The binder covered the exposed β-sheet of a Chloroflexota acylphosphatase, along with neighbouring loops and the C-terminal tail. On this surface, tryptophans and aliphatic side chains lay among many charged residues.

Target sequence: MPPKPGETVRVHVWVRGRVQGVGFRAHVEYYARRIGVSGWVRNVGRDMVEAVAQGTRDETQRFIEMVKQGPRASRVDESRIEWEEADGDLVDFSVRKSL

Starting binder, a nanobody: QVQLVESGGGSVQAGGSLRLSCAASGYTSSISSVAWFRQAPGKGDERVAVIVIRLSEANYADSVKGRFTISQDNAKNTVYLQMNSLKPEDTALYYCASATTLRSDPVDINWGQGTQVTVSS

This is the structural model for those sequences.
Amino acid sequence: MPPKPGETVRVHVWVRGRVQGVGFRAHVEYYARRIGVSGWVRNVGRDMVEAVAQGTRDETQRFIEMVKQGPRASRVDESRIEWEEADGDLVDFSVRKSL
Amino acid sequence: QVQLVESGGGSVQAGGSLRLSCAASGYTSSISSVAWFRQAPGKGDERVAVIVIRLSEANYADSVKGRFTISQDNAKNTVYLQMNSLKPEDTALYYCASATTLRSDPVDINWGQGTQVTVSS
Repeated sequence: MPPKPGETVRVHVWVRGRVQGVGFRAHVEYYARRIGVSGWVRNVGRDMVEAVAQGTRDETQRFIEMVKQGPRASRVDESRIEWEEADGDLVDFSVRKSL
Repeated sequence: QVQLVESGGGSVQAGGSLRLSCAASGYTSSISSVAWFRQAPGKGDERVAVIVIRLSEANYADSVKGRFTISQDNAKNTVYLQMNSLKPEDTALYYCASATTLRSDPVDINWGQGTQVTVSS
């Protein structure tokens, strides 16, 4: 069921490729704050970045496009996007500890 | 909060196999990924394998590719590390860690206590 206009939505994004050691997390944090979404970004393993964003439908769509583009030094080979129920505990955008 | 308990460690001859278990309890719906780490005597920690729970996708350290397999049984809230063709260099304390998807827990990563693996030549 699509979200209603103005409803807070949550998106979960994974990207794989040359996405670590290329400023990816800093890039995501910077633009997430400019878009105005809350959430987080972290590295996972050695070839993946995982991110979550909450905001309006338009904000989260811009977030997804920004993450799939990545910074100039990166190469995003694969992406997965899943929509989830909003988490009321997200309050800002941060870089989290990686696994 | 999430608690992790490792099991399955022990002593084995080179070439042997062991399966480690990382059993999660508590707020397990918050877990987005689980990793196995090891710490050998006199060495820093090495991330051995990680699995992204939602995607069932894994990656491995080069030192263990082709010999170790990480897998999950979500009904039991347990992640396994199958270790085959073990070498003396695999001797280490093995421990698991979980990453949360929720911000409400001030701890981003939960750590287990570890289980010892000893491989004799």

Numbering ran sequentially along each chain, not by an antibody scheme. All structures and effects on binding were computed, not measured.

The binder's CDR2 loop lay across target Trp14, while CDR3 ran past target Arg10, Trp40 and Arg42 to the tail. There, binder Ala35, Phe37, Arg47, Ala99 and Ile109 surrounded the target's terminal Leu99. Each design mutated the best binder so far, called the reference, and was compared with it.

## Design 1

The mutant with lysine in place of Leu55, aspartate in place of Asn59 and isoleucine in place of Asp108 was predicted to bind far less avidly than the reference. No reliable pose emerged. In CDR2, Leu55 had rested against target Trp14 and Arg80, and Asn59 had hydrogen-bonded to target Asp47, which an aspartate might repel. In CDR3, isoleucine could not reproduce Asp108's salt bridge to target Arg96.

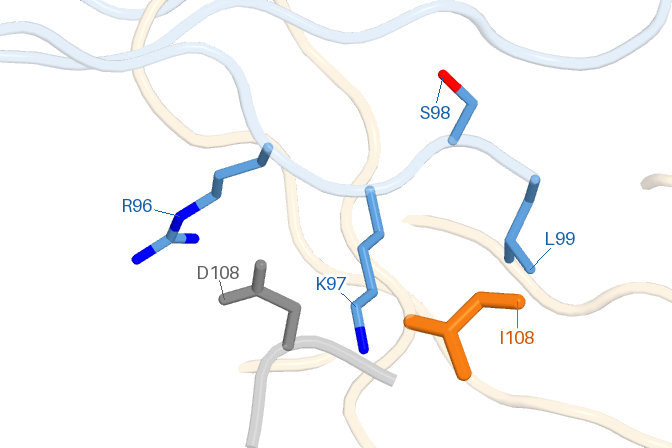
Isoleucine (orange) in place of Asp108 (gray), overlaid on the reference pose beside target Arg96 and Lys97 (blue). These views use one predicted model apiece and draw its polar contacts as dashes; the description keeps to bonds found in a majority of the models.

## Design 2

Proline in place of Ala97, valine in place of Thr101 and leucine in place of Ile109, all in CDR3, gave a large predicted loss in affinity. The binder's placement became uncertain. Valine lacked the hydroxyl that Thr101 had offered target Arg10, and leucine may have fitted target Lys97 and Leu99 differently. Ala97 had only grazed the target, but proline could have distorted the loop's base.

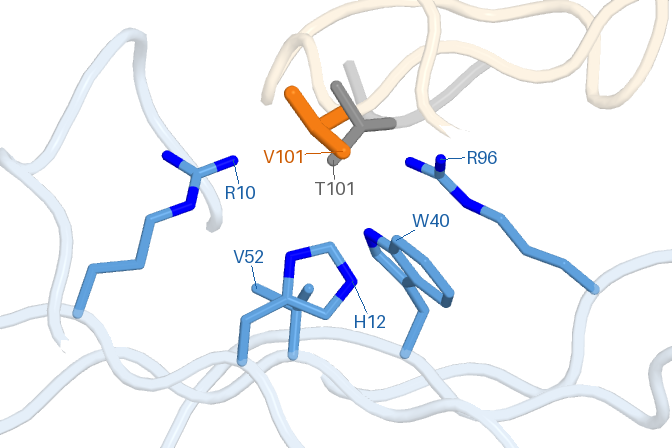
Valine in place of Thr101, with target Arg10, His12 and Trp40.

## Design 3

With tyrosine in place of Ala35, serine in place of Glu57 and histidine in place of Leu102, the nanobody ended up a much weaker binder in the model. It found no dependable pose. Ala35 in CDR1 had touched target Leu99, where a large ring may not have fitted. Serine gave up the charge that paired CDR2 with target Arg16, whereas Leu102 had bonded to target Arg96 through its backbone.

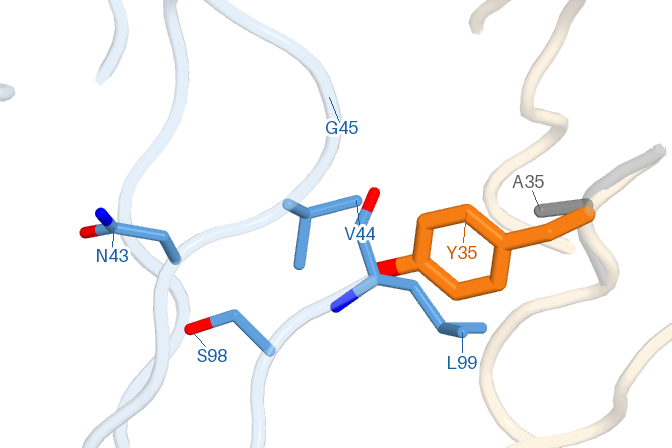
Tyrosine in place of Ala35, overlaid on the reference pose near target Val44 and Leu99.

## Design 4

Relative to the reference, threonine in place of Ser33, isoleucine in place of Arg54 and arginine in place of Ala99 were predicted to disfavor complex formation strongly. The geometry was left unsettled. Isoleucine could not keep Arg54's salt bridges to target Glu82 and Glu84, and a long arginine in CDR3 may have crowded target Leu99. Ser33 in CDR1 had made only glancing contact.

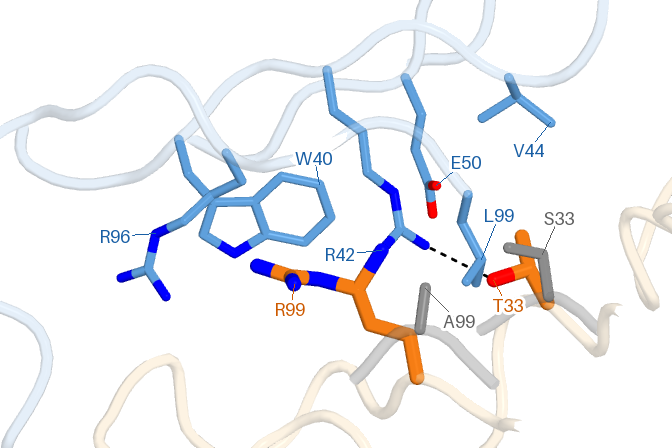
Arginine in place of Ala99 and threonine in place of Ser33, with target Arg42, Val44 and Leu99.

## Design 5

The form with aspartate in place of Glu57, threonine in place of Asp108 and tyrosine in place of Ile109 was expected to grip far less tightly. No trustworthy complex was obtained. Both mutated acids had paired with target arginines: the shorter Asp57 might not have reached Arg16, and Thr108 had no charge for Arg96. Tyrosine also added bulk where Ile109 had fitted against the target's tail.

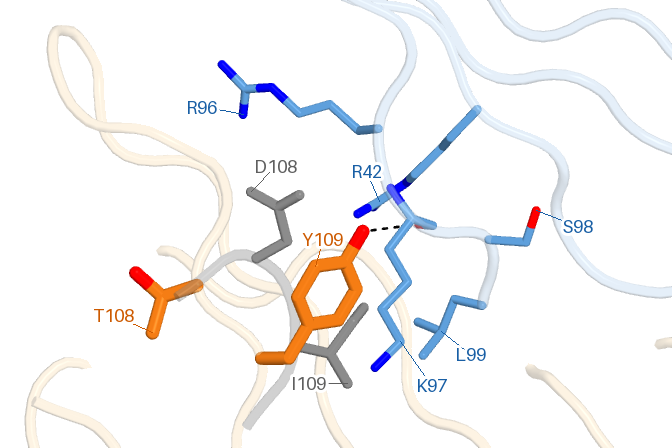
Tyrosine in place of Ile109 and threonine in place of Asp108, with target Arg96, Lys97 and Leu99.

## Design 6

Aspartate in place of Ser33, lysine in place of Arg103 and glutamate in place of Asp108 produced much looser computed binding. The binder could not be placed with confidence. Both CDR3 mutations preserved charge but changed the shapes offered to target Leu90 and Arg96. Asp33 may have paid a price for bringing charge near target Val44 and Leu99.

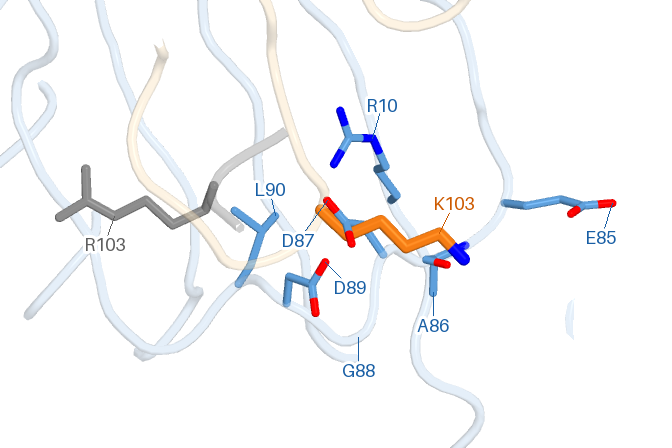
Lysine in place of Arg103, overlaid on the reference pose near target Asp87, Asp89 and Leu90.

## Design 7

The mutant with lysine in place of both Arg54 and Leu55, and asparagine in place of Arg103, was predicted to bind less avidly. It adopted a different pose, in which none of the new residues held a steady contact. The old CDR2 pair had covered target Trp14, and Arg103 had leaned on target Leu90, so lost packing was a plausible cause.

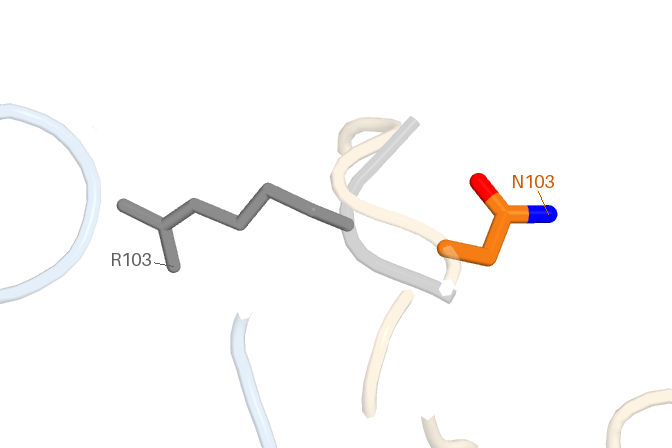
Asparagine in place of Arg103, with the reference binder overlaid on the new pose and no target residue near enough to draw.

## Design 8

For methionine in place of Ala35, isoleucine in place of Leu102 and glutamate in place of Asp108, the prediction was a large loss in affinity. The pose was doubtful. Methionine may have overfilled the space beside target Leu99, while the two CDR3 mutations could have disturbed the backbone hydrogen bond and salt bridge to target Arg96.

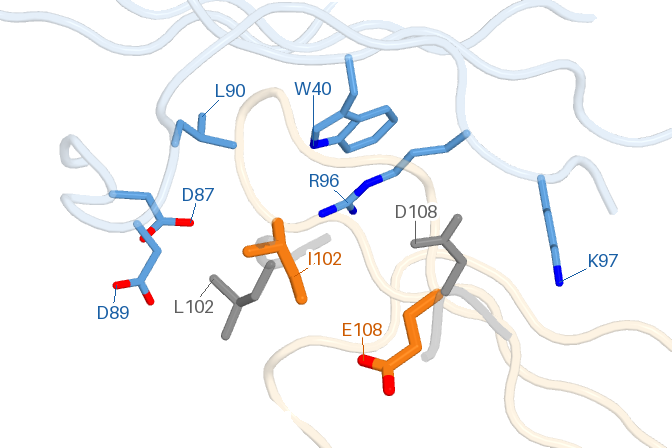
Glutamate in place of Asp108 and isoleucine in place of Leu102, overlaid on the reference pose near target Asp87, Arg96 and Lys97.

## Design 9

With methionine in place of Val52, serine in place of Thr100 and isoleucine in place of Leu102, the nanobody ended up a weaker predicted binder. In CDR2, Met52 kept contact with target Met48 but exchanged target Trp14 for Val44, and binder Arg54 stopped packing against target Glu82. Ile102 lost the backbone hydrogen bond to target Arg96. Ser100 retained the backbone bonds to target Arg42 and Arg96, making it the least likely cause.

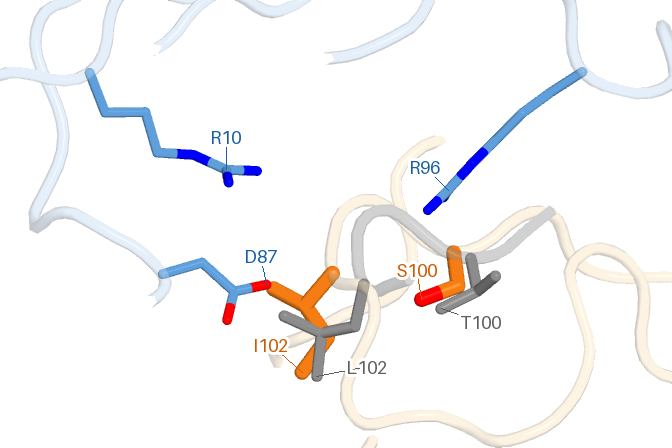
Serine in place of Thr100 and isoleucine in place of Leu102, with target Arg10, Asp87 and Arg96.

## Design 10

Isoleucine in place of Ala35, leucine in place of Glu57 and threonine in place of Leu102 strongly disfavored complex formation in the model. No clear binding mode remained. Leucine could not form Glu57's salt bridge to target Arg16, and isoleucine may have crowded target Leu99. The β-branched threonine might also have shifted the backbone that met target Arg96.

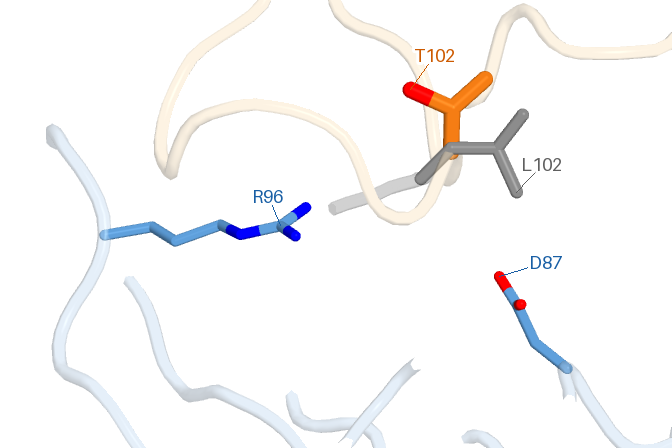
Threonine in place of Leu102, with target Asp87 and Arg96.

## Design 11

The form with tyrosine in place of both Ser32 and Thr101, and lysine in place of Arg54, was predicted to grip far less tightly. Its orientation was uncertain. Ser32 in CDR1 and Thr101 in CDR3 had hydrogen-bonded to target Arg42 and Arg10, respectively, and tyrosine was probably too large to do the same. Lysine preserved the charge facing target Glu82 and Glu84.

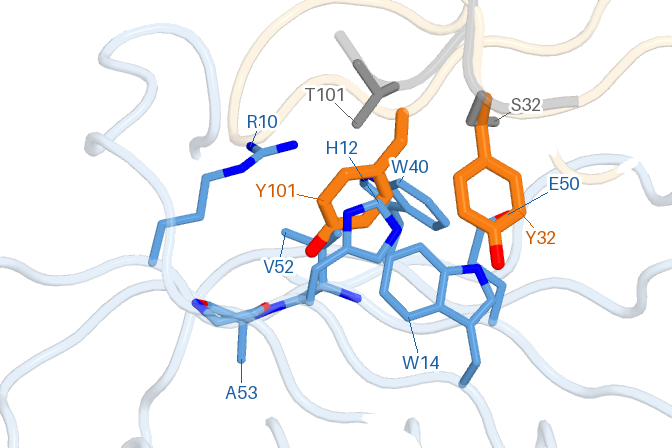
Tyrosines in place of Thr101 and Ser32, overlaid on the reference pose near target Arg10, His12, Trp14 and Trp40.

## Design 12

Valine in place of Leu55, aspartate in place of Ala97 and lysine in place of Leu102 produced much looser predicted binding. The model settled on no convincing arrangement. Valine had less reach toward target Trp14 and Arg80, and aspartate may have buried a charge at the base of CDR3, near target Leu99. Leu102's backbone contact offered little clue to lysine's effect.

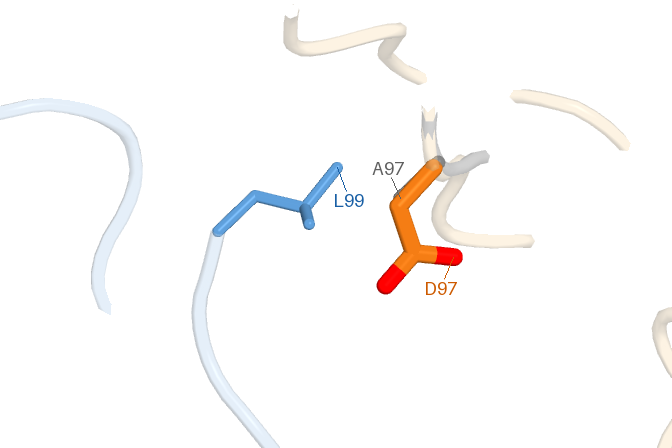
Aspartate in place of Ala97, overlaid on the reference pose near target Leu99.

## Design 13

The mutant with methionine in place of Ser33, isoleucine in place of Val34 and leucine in place of Ser104 was expected to bind far less avidly. It lacked a credible pose. The two CDR1 residues had only brushed target Leu99, but larger ones may have reshaped its surroundings. Ser104 in CDR3 had lain against target Asp89, probably a poor neighbour for a nonpolar leucine.

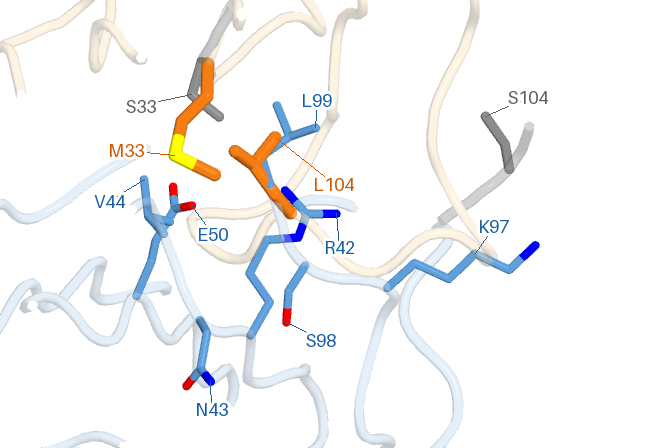
Leucine in place of Ser104 and methionine in place of Ser33, overlaid on the reference pose with target Arg42, Val44 and Leu99.

## Design 14

Alanine in place of Ser33, arginine in place of Leu102 and proline in place of Arg103 gave a predicted gain in affinity. Ala33 still only grazed the target, and Arg102 kept the backbone bond to target Arg96, although binder Thr100 lost its own. Pro103 packed against target Asp89 as well as Leu90. Proline may have stiffened CDR3, and arginine may have suited the acidic target loop nearby, but neither was tested alone. This design became the reference, carrying all three mutations forward.

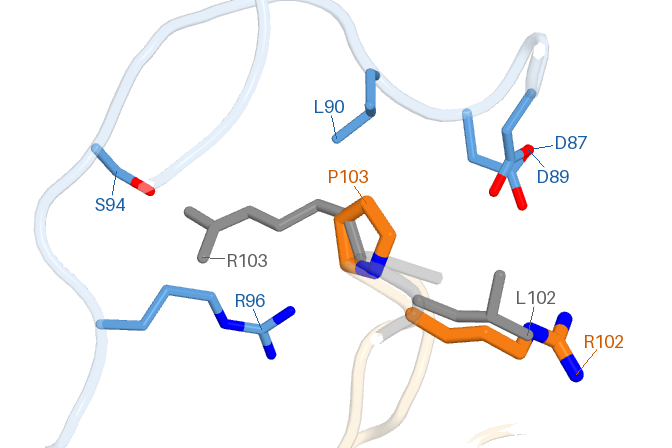
Proline in place of Arg103 and arginine in place of Leu102, with target Asp87, Asp89, Leu90 and Arg96.

## Design 15

With glycine in place of Asn59, glutamate in place of Arg102 and serine in place of Asp108, the nanobody ended up a far weaker predicted binder. Glu102 kept the backbone bond but brought a negative charge near target Asp87. Ser108 lost the salt bridge to target Arg96 and the hydrogen bond to the backbone of target Lys97. These changes probably mattered more than the loss of Asn59's now marginal contacts.

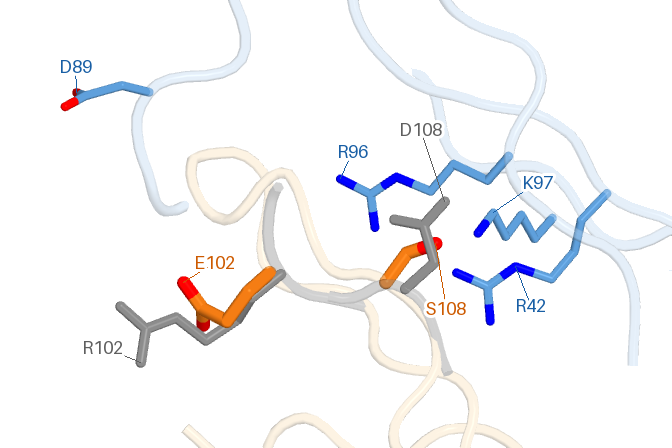
Serine in place of Asp108 and glutamate in place of Arg102, with target Asp89, Arg96 and Lys97.

## Design 16

Relative to the reference, lysine in place of Arg54 and serine in place of both Thr100 and Asp105 were predicted to favor complex formation. Lys54 still lay against target Trp14 and Glu82 but formed a salt bridge only with Glu84. Ser100 kept the backbone bond to target Arg42, and CDR3 position 105 had no steady contact before or after. These contacts did not explain the gain. The design, with all three mutations, became the reference.

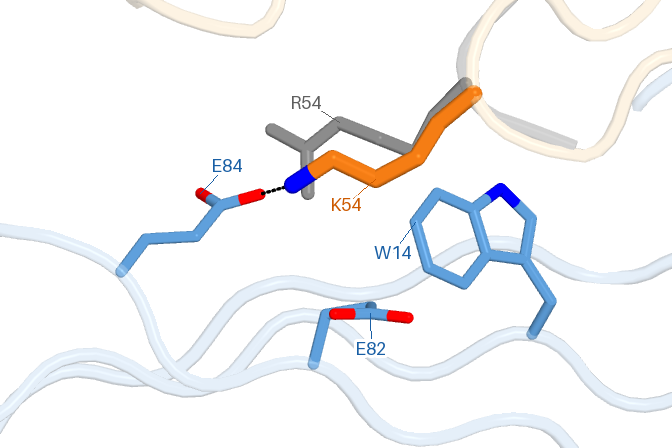
Lysine in place of Arg54, with target Trp14, Glu82 and Glu84.

## Design 17

The form with arginine in place of Glu57 and threonine in place of both Ala58 and Ala99 was computed to grip less tightly. Arg57 paired with target Glu78 but sat against the like-charged target Arg16, the glutamate's former partner. Thr58 made no steady contact, and Thr99 added a hydrogen bond to target Arg42. CDR2 gained contacts elsewhere, but binder Thr101 and Asp108 lost hydrogen bonds to target Trp40 and Lys97, respectively. Those losses and the repulsion may have outweighed the gains.

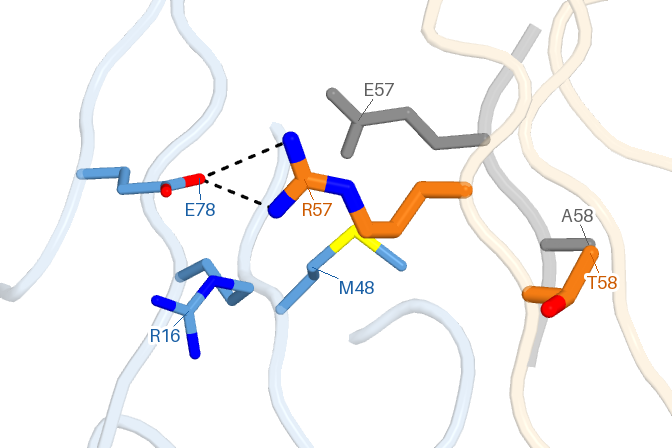
Arginine in place of Glu57 and threonine in place of Ala58, with target Arg16, Met48 and Glu78.

## Design 18

Leucine in place of Ile53, glycine in place of Ser56 and threonine in place of Ala99 produced much looser modelled binding. No well-defined complex resulted. Neither CDR2 residue had touched the target steadily, so their contacts offered no explanation. The mutations may have changed that loop's shape, while threonine added bulk beside target Leu99.

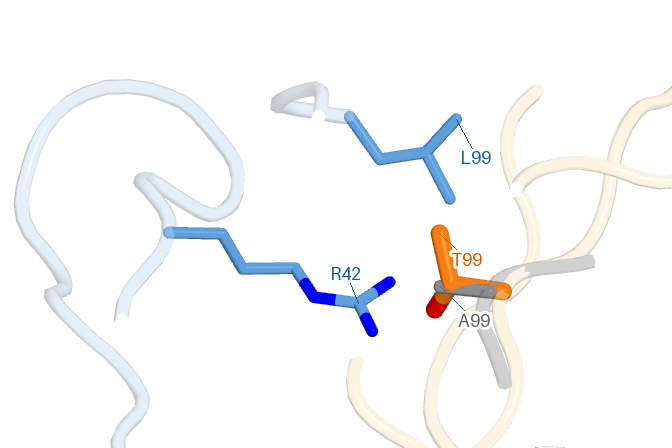
Threonine in place of Ala99, with target Arg42 and Leu99.

## What the predictions favored

Design 16 was the best overall and was predicted to bind far better than the start, with a moderately confident interface. It carried the new residues Ala33, Lys54, Ser100, Arg102, Pro103 and Ser105. In its model, Arg102 formed a salt bridge with target Asp87, and Pro103 nestled against target Trp40, Leu90 and Arg96.

Final sequence: QVQLVESGGGSVQAGGSLRLSCAASGYTSSISAVAWFRQAPGKGDERVAVIVIKLSEANYADSVKGRFTISQDNAKNTVYLQMNSLKPEDTALYYCASASTRPSSPVDINWGQGTQVTVSS

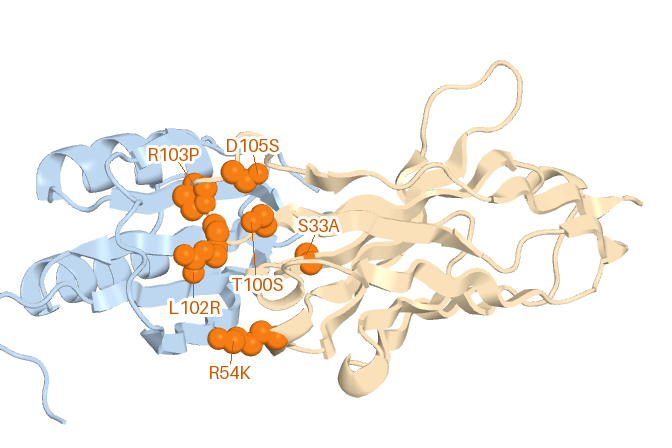
The final complex, with the target pale blue, the binder pale orange and side chains that differ from the start as orange spheres.

Because mutations always came in groups, preferences at single positions remained inferences. The predictions favored a snug cradle for target Leu99, with small alanines at binder positions 35 and 99 beside Phe37, Arg47 and Ile109. In CDR2, they favored nonpolar Val52 and Leu55 over target Trp14, a positive residue at 54 facing target Glu84, and Glu57 opposite target Arg16.

In CDR3, they favored small polar residues at 100 and 101, with backbone bonds to target Arg10, Trp40 and Arg42, followed by arginine and proline against the target's acidic loop. Binder Asp108 held target Arg96 and Lys97, and every design that replaced it, even with glutamate, fared far worse. The changes to avoid appeared to be extra bulk around target Leu99, thinner packing over target Trp14, and like charges facing target Arg16 or Asp87.